The binder in this run, a nanobody, covered a lysine-rich helix on a bacterial DnaJ domain-containing protein, together with the adjoining His-Pro-Asp motif characteristic of that family. All structures and binding outcomes here are computed predictions, with no experimental measurement behind them.

Target sequence: KESEQIKIDKAYKLLNVSQGEELSEIKKRFKKLLYKYHPDRVYNQGQEVVDKYTLTFQSIQAAFETIQADKSTQTTLRAS

Starting nanobody: QVQLVESGGGLVQPGGSLRLSCVASGFTSSDTATNWFRQAPGKEREFVAGVMDDDGRTYYADSVKGRFTVSRDDAKNTVYLQMNSLKPEDTGVYYCKRINLLTGAPLWGQGTQVTVSS

Folding the sequences together gives this model.
């Protein structure tokens, strides 16, 4: 079974960022990756290409959501 | 509440140039990307070019590389599409689309006609 820490580690690796980076910098990388793999850019290149971009796009979104949650937990612990 | 308005279209001879504008009213954001699409009669809409609104990174369809340039004027909340060396196959309605990269929310303009005719 996959632990929550392994899921978190994979998210940082997918975005090619480190856990020590500020969320604002990670967000910049995330936006760059989302745009790079946005299905709009390949809309008329055939369904196989659109599907590949869509899957990659969704993985990037999921990874960022995981990182946001991780950063929120860290911020809450620091503020307490 | 937010609208995109394209302008600058028209009739031009092959080899000519036009500059399209996409003006956004009602907001400014660094979390968006602005894409240009075109649609010729009887065809599906196709991607032409785009720009990330925060860092200015641009992308182009292969059919327009070297001929079209996307640029921005942040003070006017405007994205431009400079179209050079126009060909009849560039004819169509040109739309700008703004995408919020964080939420995925899209916003479309109503389009501007470009006709390249010999």
């Amino acid at each position: 079974k996959e632990s929550e820490q392994i899921k978190i580690d994979k998210a940082y690796k997918l975005l090619n960022v480190s856990q020590g980076e500020e969320l604002s910098e990670i967000k910049k990388r995330f936006k760059k990756l989302l745009y790079k793999y946005h299905p709009d850019r390949v809309y008329n290149q055939g369904q196989e290409v659109v599907d590949k971009y869509t899957l990659t796009f969704q993985s990037i979104q999921a990874a960022f959501e995981t990182i946001q949650a991780d950063k929120s937990t860290q911020t809450t612990l620091r503020a307490s | 509440q937010v609208q995109l308005v394209e302008s600058g279209g028209g009739l031009v001879q092959p080899g000519g140039s036009l500059r399209l504008s996409c003006v956004a009213s009602g907001f400014t954001s660094s979390d968006t990307a602005t894409n240009w699409f075109r649609q010729a009669p009887g065809k599906e809409r196709e991607f032409v070019a785009g720009v990330m609104d925060d860092d200015g990174r641009t992308y182009y369809a292969d059919s327009v590389k070297g001929r079209f340039t996307v640029s921005r004027d942040d003070a006017k909340n405007t994205v431009y599409l400079q179209m050079n060396s126009l060909k009849p196959e560039d004819t169509g309605v040109y739309y700008c689309k703004r995408i919020n990269l964080l939420t995925g929310a899209p916003l479309w303009g109503q389009g501007t006609q470009v006709t390249v005719s010999s």

Residues are numbered sequentially along each chain, without an antibody numbering scheme. In the starting model, the binder's CDR loops lay along the target's Lys27, Phe30, Lys31, Lys32, Tyr35 and His38, while framework and CDR residues together met its Asp40 and Arg41. Each step mutated the incumbent, the best design up to that point, and was judged against it.

## Step 1: D55E

The binder's Asp55, in CDR2, had no stable contact with the target. With D55E, the binder ended up with much better predicted binding, and the mutation was kept. Glu55 rested against the target's Lys32. The extra methylene probably let an acidic side chain reach this positively charged helix, although no salt bridge was seen.

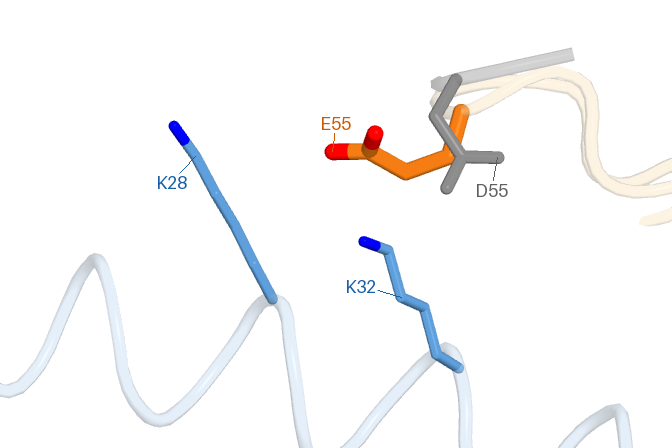
D55E near the target's Lys28 and Lys32, with the old side chain in gray, the new one in orange and target residues in blue. Dashes in these pictures mark polar contacts in a single prediction; the text goes by what most predictions agree on, which may be fewer bonds.

## Step 2: K97G

In CDR3, the binder's Lys97 lay against the target's Asp40 and formed a salt bridge with it. Predicted binding with K97G worsened sharply. The variant could not be placed reliably on the target. Glycine removes both charge and reach, which presumably left Asp40 without an important partner.

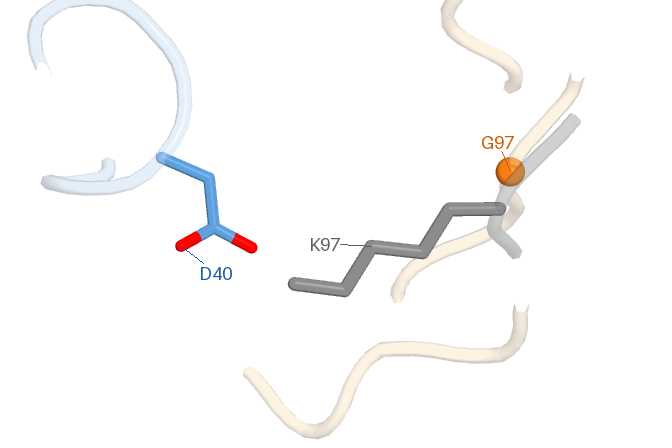
K97G beside the target's Asp40.

## Step 3: Y59V

The binder's Tyr59, in CDR2, touched the target's Tyr35, Lys36 and Arg41. The Y59V mutant was expected to bind less avidly than the incumbent. Val59 still met Tyr35 and Arg41 but no longer reached Lys36. A small branched side chain likely covered these residues less well than a broad ring.

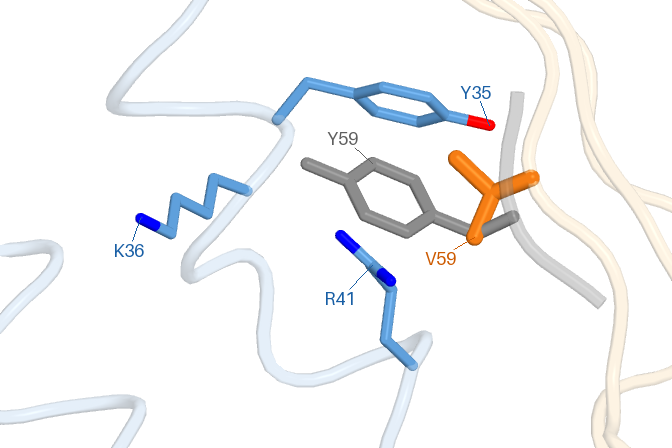
Y59V with the target's Tyr35, Lys36 and Arg41.

## Step 4: N35K

The binder's Asn35, in CDR1, hydrogen-bonded to the target's Tyr35 and Asp40. N35K made predicted binding far weaker, and no dependable binding orientation emerged. A lysine near an aspartate can look attractive, but this one was probably too long for a space suited to a compact amide.

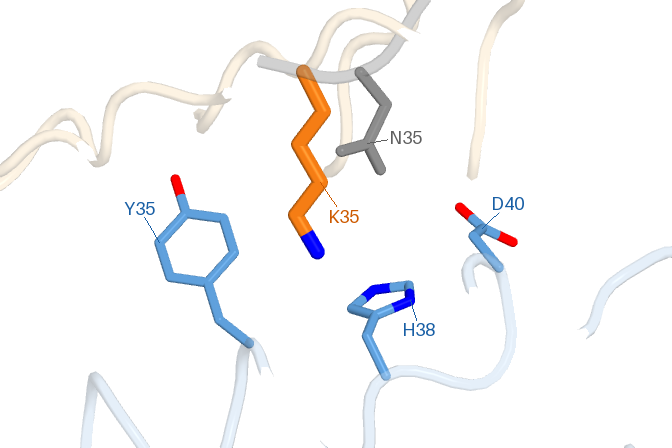
N35K among the target's Tyr35, His38 and Asp40.

## Step 5: M52Y

The binder's Met52, in CDR2, nestled against the target's Lys31, Lys32 and Tyr35. For the M52Y variant, computed binding was much weaker than the incumbent's. Its position on the target was uncertain, leaving no contacts to interpret. One possibility is that the tyrosine hydroxyl would have been buried without a suitable partner.

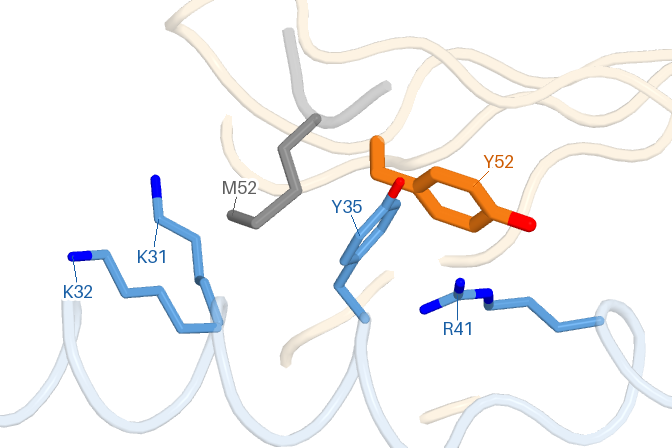
M52Y with the target's Lys31, Lys32, Tyr35 and Arg41.

## Step 6: A33F, G50V and K97E

The binder's Ala33 (CDR1) sat against the target's Tyr35, Gly50 (CDR2) grazed the same ring, and Lys97 paired with the target's Asp40. With all three mutations, the binder ended up far worse in predicted binding and had no well-defined placement. Larger residues may have crowded Tyr35, and Glu97 would have set one negative charge against another, but the effects could not be separated.

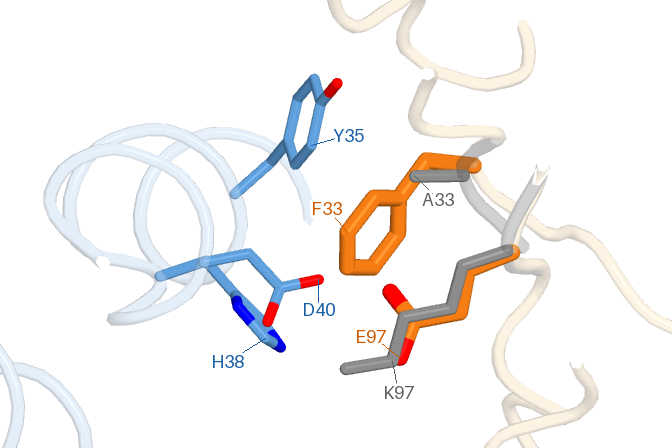
A33F and K97E, laid onto the earlier design's pose, near the target's Tyr35, His38 and Asp40.

## Step 7: M52F

The binder's Met52 still contacted the target's Lys31, Lys32 and Tyr35. Predicted binding with M52F improved, and this variant became the incumbent. Phe52 kept Tyr35 but traded the lysines for the target's His38, Asp40 and Arg41.

Other contacts rearranged too. The binder's Asp31 gained a salt bridge to the target's Lys27, and framework Phe47 left Arg41 for the target's Tyr43 and a backbone hydrogen bond with its Asn44. The binder's Ala33 and Asn35 lost their hold on Tyr35. A nonpolar ring seemed to fit well beside the His-Pro-Asp motif, and the contrast with M52Y pointed to the hydroxyl as that variant's problem.

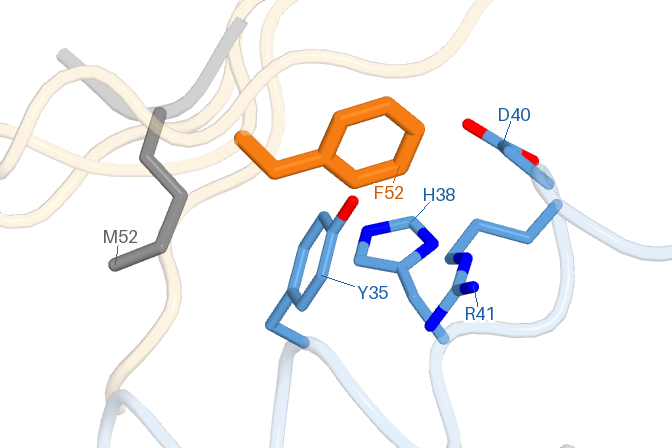
M52F with the target's Tyr35, His38, Asp40 and Arg41, the old binder laid onto the new pose.

## Step 8: N100Y

The binder's Asn100, in CDR3, only brushed the target's Gln61. The N100Y mutant was predicted to bind far less avidly than the incumbent. Tyr100 found no lasting partner, and the backbone hydrogen bond between the binder's Thr58 and the target's Tyr35 disappeared. Asparagine may have helped shape CDR3, but the local contacts did not explain so large a loss.

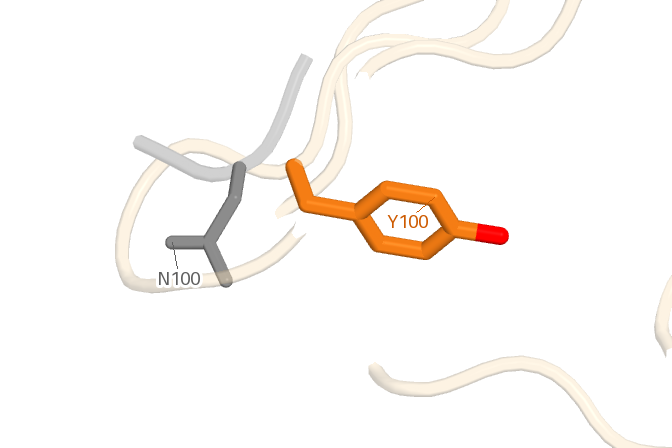
N100Y, with no target residue close enough to be drawn.

## Step 9: N35K

With Phe52 in place, the binder's Asn35 hydrogen-bonded only to the target's Asp40. Introduced on this background, N35K again made computed binding much weaker, with no trustworthy model of the complex. The rearranged interface apparently had no more room for lysine than the earlier one.

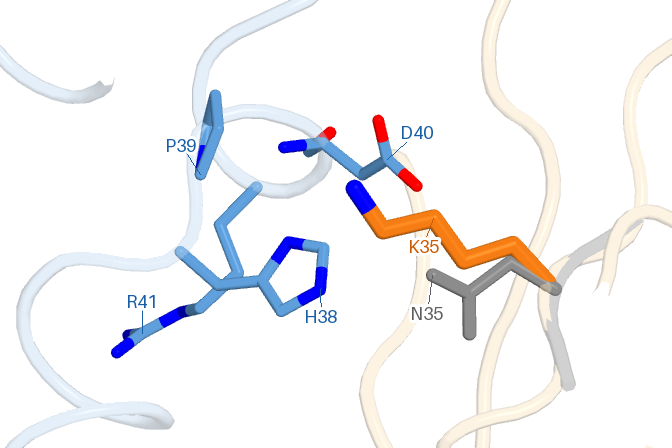
N35K, laid onto the earlier design's pose, near the target's His38, Pro39, Asp40 and Arg41.

## Step 10: R57I

The binder's Arg57, in CDR2, lay along the target's Lys32 and Tyr35. For the R57I variant, expected binding was weaker than the incumbent's. Ile57 retained only Lys32, and the binder shifted. Its Ala33 and Asn35 returned to Tyr35 and its Phe47 to Arg41, while contacts with the target's Lys27, His38 and Tyr43 were lost. Despite sitting beside a like charge, arginine seemed useful for spanning Lys32 and Tyr35.

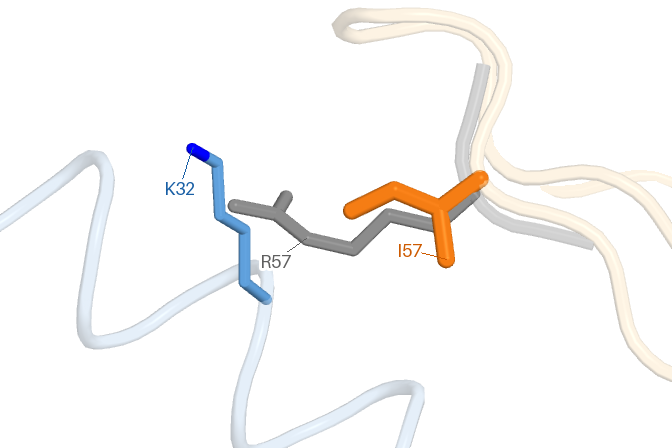
R57I beside the target's Lys32, the old binder laid onto the new pose.

## Step 11: F52L, R57Y and N100G

The binder's Phe52 met the target's Tyr35, His38, Asp40 and Arg41, while Arg57 spanned Lys32 and Tyr35, and Asn100 skimmed Gln61. As for this combination, predicted binding ended up much worse. Leu52 kept only Tyr35, Tyr57 kept only Lys32, and Gly100 made no consistent contact. Some starting contacts returned, but backbone hydrogen bonds from the binder's Thr58 to Tyr35 and Leu101 to Gln61 were lost. The thinner coverage plausibly hurt, though no single mutation could be blamed.

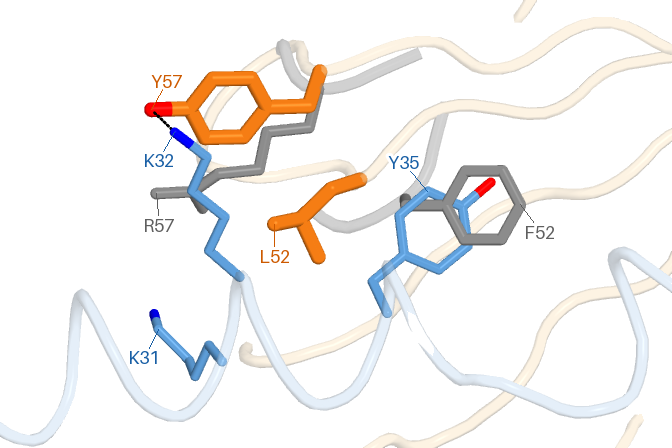
F52L and R57Y with the target's Lys31, Lys32 and Tyr35, the old binder laid onto the new pose.

## Step 12: F52I

The binder's Phe52 bridged the target's Tyr35, His38, Asp40 and Arg41. Modelled binding with F52I worsened greatly, and the variant had no clear seat on the target. Hydrophobicity alone appeared insufficient. Short, β-branched isoleucine offers neither phenylalanine's flat face nor methionine's flexible reach.

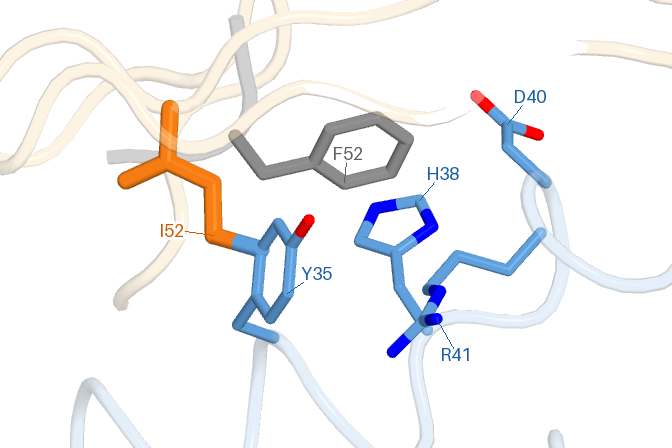
F52I among the target's Tyr35, His38, Asp40 and Arg41.

## Step 13: T58D

The binder's Thr58, in CDR2, made a backbone hydrogen bond with the target's Tyr35. The T58D mutant was expected to bind much less avidly than the incumbent. Asp58 lost the bond and stayed only in marginal contact. Threonine favors β-strand geometry more than aspartate does, so the side chain may have been holding the backbone in position.

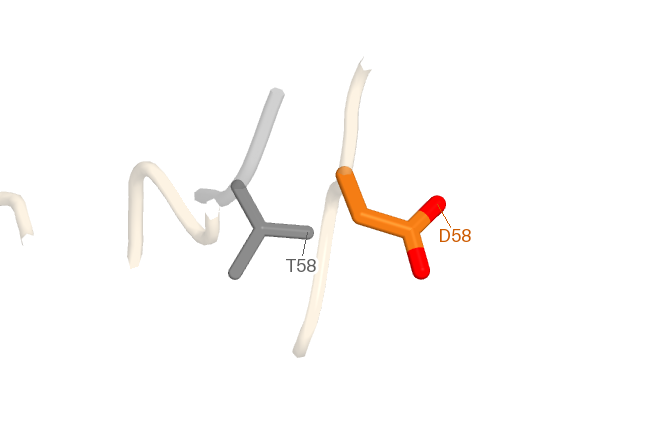
T58D, with no target residue near enough to be shown.

## Step 14: Y59E

The binder's Tyr59 now leaned on the target's Arg41 alone. Y59E made predicted binding far weaker. Yet Glu59 touched both Tyr35 and Arg41, hydrogen-bonding to the former and salt-bridging the latter, and the binder's Lys97 and Ile99 gained contact with the target's Asp40 and Phe57, respectively.

Against that, the binder's Thr58 and Leu101 lost their backbone hydrogen bonds, and its Leu102 left the target's Phe30. The new polar contacts seemingly could not repay those losses and the removal of the ring, which valine had also failed to replace.

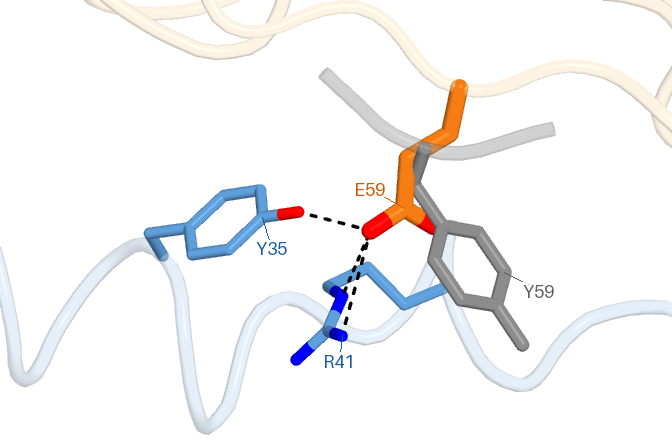
Y59E with the target's Tyr35 and Arg41.

## Step 15: F52M, T58P and Y59G

In CDR2, the binder's Phe52 covered the target's Tyr35, His38, Asp40 and Arg41, Thr58 bonded to Tyr35 through its backbone, and Tyr59 met Arg41. For this triple variant, computed binding was far weaker than the incumbent's. Met52 went back to the target's Lys31, Lys32 and Tyr35, Pro58 lost contact, and Gly59 hardly reached Arg41. The binder shifted, regaining some early Tyr35 contacts but losing the target's Lys27 and Tyr43. Step 7 suggested that reverting to methionine cost something, and proline and glycine may also have disturbed the strand.

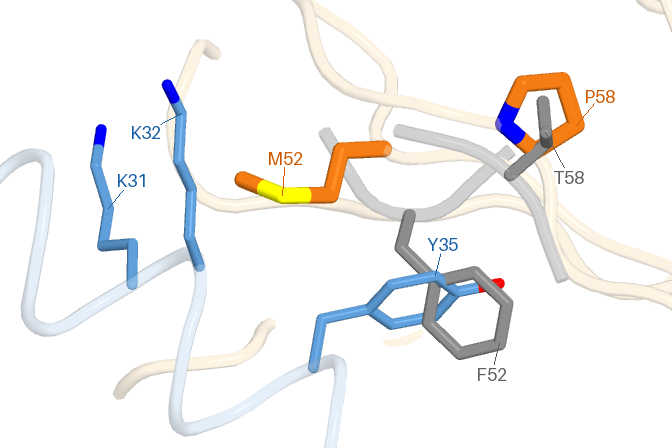
F52M and T58P with the target's Lys31, Lys32 and Tyr35, the old binder laid onto the new pose.

## Step 16: T28P, A33S and I99T

In CDR1, the binder's Thr28 had no regular target contact and Ala33 just reached the target's His38, while Ile99 in CDR3 lightly touched His38 and Asp40. With these mutations, the binder ended up binding better in the prediction, and all three were carried forward.

Ser33 hydrogen-bonded to His38, Pro28 stayed clear of the target, and Thr99 remained peripheral. The binder's framework Arg45 took over the target's Tyr43 from Phe47 and gained a backbone hydrogen bond with its Asn44. The serine bond was an appealing explanation, but no variant tested it alone.

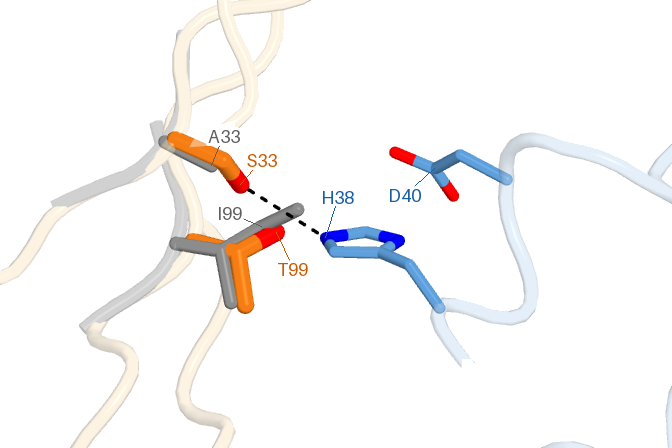
I99T and A33S near the target's His38 and Asp40.

## Step 17: R57K

The binder's Arg57 still spanned the target's Lys32 and Tyr35. Predicted binding with R57K worsened substantially. Lys57 kept only Tyr35, and the binder's Phe52 lost contact with the target's Asp40 as its Asn35 drew closer to that residue. Charge was evidently not enough. Arginine's length and flat guanidinium group probably mattered, since neither lysine nor isoleucine held both partners.

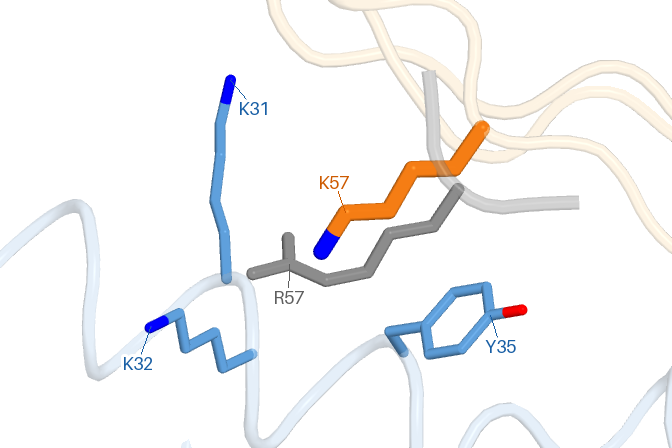
R57K with the target's Lys31, Lys32 and Tyr35.

## Step 18: K97H

The binder's Lys97 retained its salt bridge to the target's Asp40. The K97H mutant was predicted to bind far less avidly than the incumbent, and its placement was unresolved. Histidine is shorter and mostly uncharged at neutral pH, so, like glycine, it probably could not sustain the ion pair.

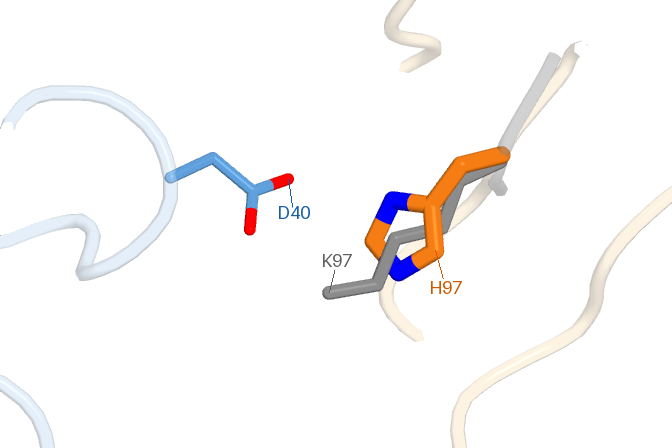
K97H, laid onto the earlier design's pose, beside the target's Asp40.

## Step 19: S33Y, F52E and L101A

The binder's Ser33 hydrogen-bonded to the target's His38, and Phe52 sat among Tyr35, His38, Asp40 and Arg41. Its Leu101 touched the target's Leu34 and made a backbone hydrogen bond with Gln61. Together, these mutations made expected binding much weaker, and no credible complex emerged. Crowding at position 33, an acid near Asp40 and lost hydrophobic contact were all possible causes, none of them isolated.

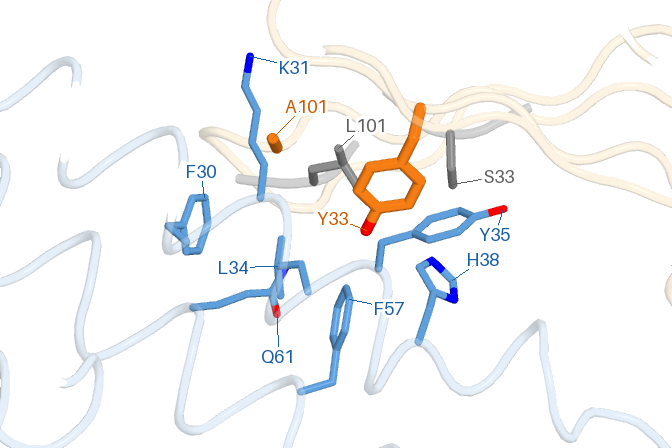
L101A and S33Y with the target's Phe30, Lys31, Leu34, Tyr35, His38, Phe57 and Gln61.

## What the target wants

The best design came from step 16 and carried T28P, A33S, M52F, D55E and I99T. It had a confidently modelled interface and was predicted to bind far better than the starting nanobody.

Final nanobody: QVQLVESGGGLVQPGGSLRLSCVASGFPSSDTSTNWFRQAPGKEREFVAGVFDDEGRTYYADSVKGRFTVSRDDAKNTVYLQMNSLKPEDTGVYYCKRTNLLTGAPLWGQGTQVTVSS

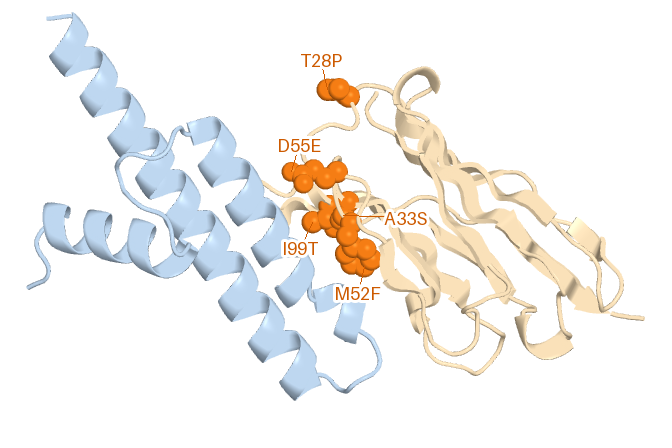
The final complex, with the target in pale blue, the binder in pale orange and side chains that differ from the start as orange spheres.

Around the target's His-Pro-Asp motif, the predictions favored phenylalanine at binder position 52, lysine at 97 to pair with Asp40, and a compact asparagine at 35 to hydrogen-bond with it. Serine at 33 suited His38, though it was only tested in combination.

Along the target's basic helix, they favored glutamate at binder position 55, although its Lys32 contact was not evident in the final model, where the binder's Asp31 and Asp54 supplied the salt bridges. They also favored keeping the binder's Arg57, Thr58 and Tyr59 against the target's Lys32, Tyr35 and Arg41, and Asn100 in CDR3. The binder's Leu101 and Leu102 covered the target's Leu34, Phe30 and Phe64, and framework Phe37, Arg45 and Phe47 met the stretch from Asp40 to Asn44, but none of these was mutated alone.

The predictions argued against removing the charge at binder position 97, putting lysine at 35, or using tyrosine or isoleucine at 52. Large rings at 33 appeared only in combinations that fared poorly. They also warned against choosing by charge alone, since both lysine for arginine at 57 and a new salt bridge at 59 came with much weaker predicted binding.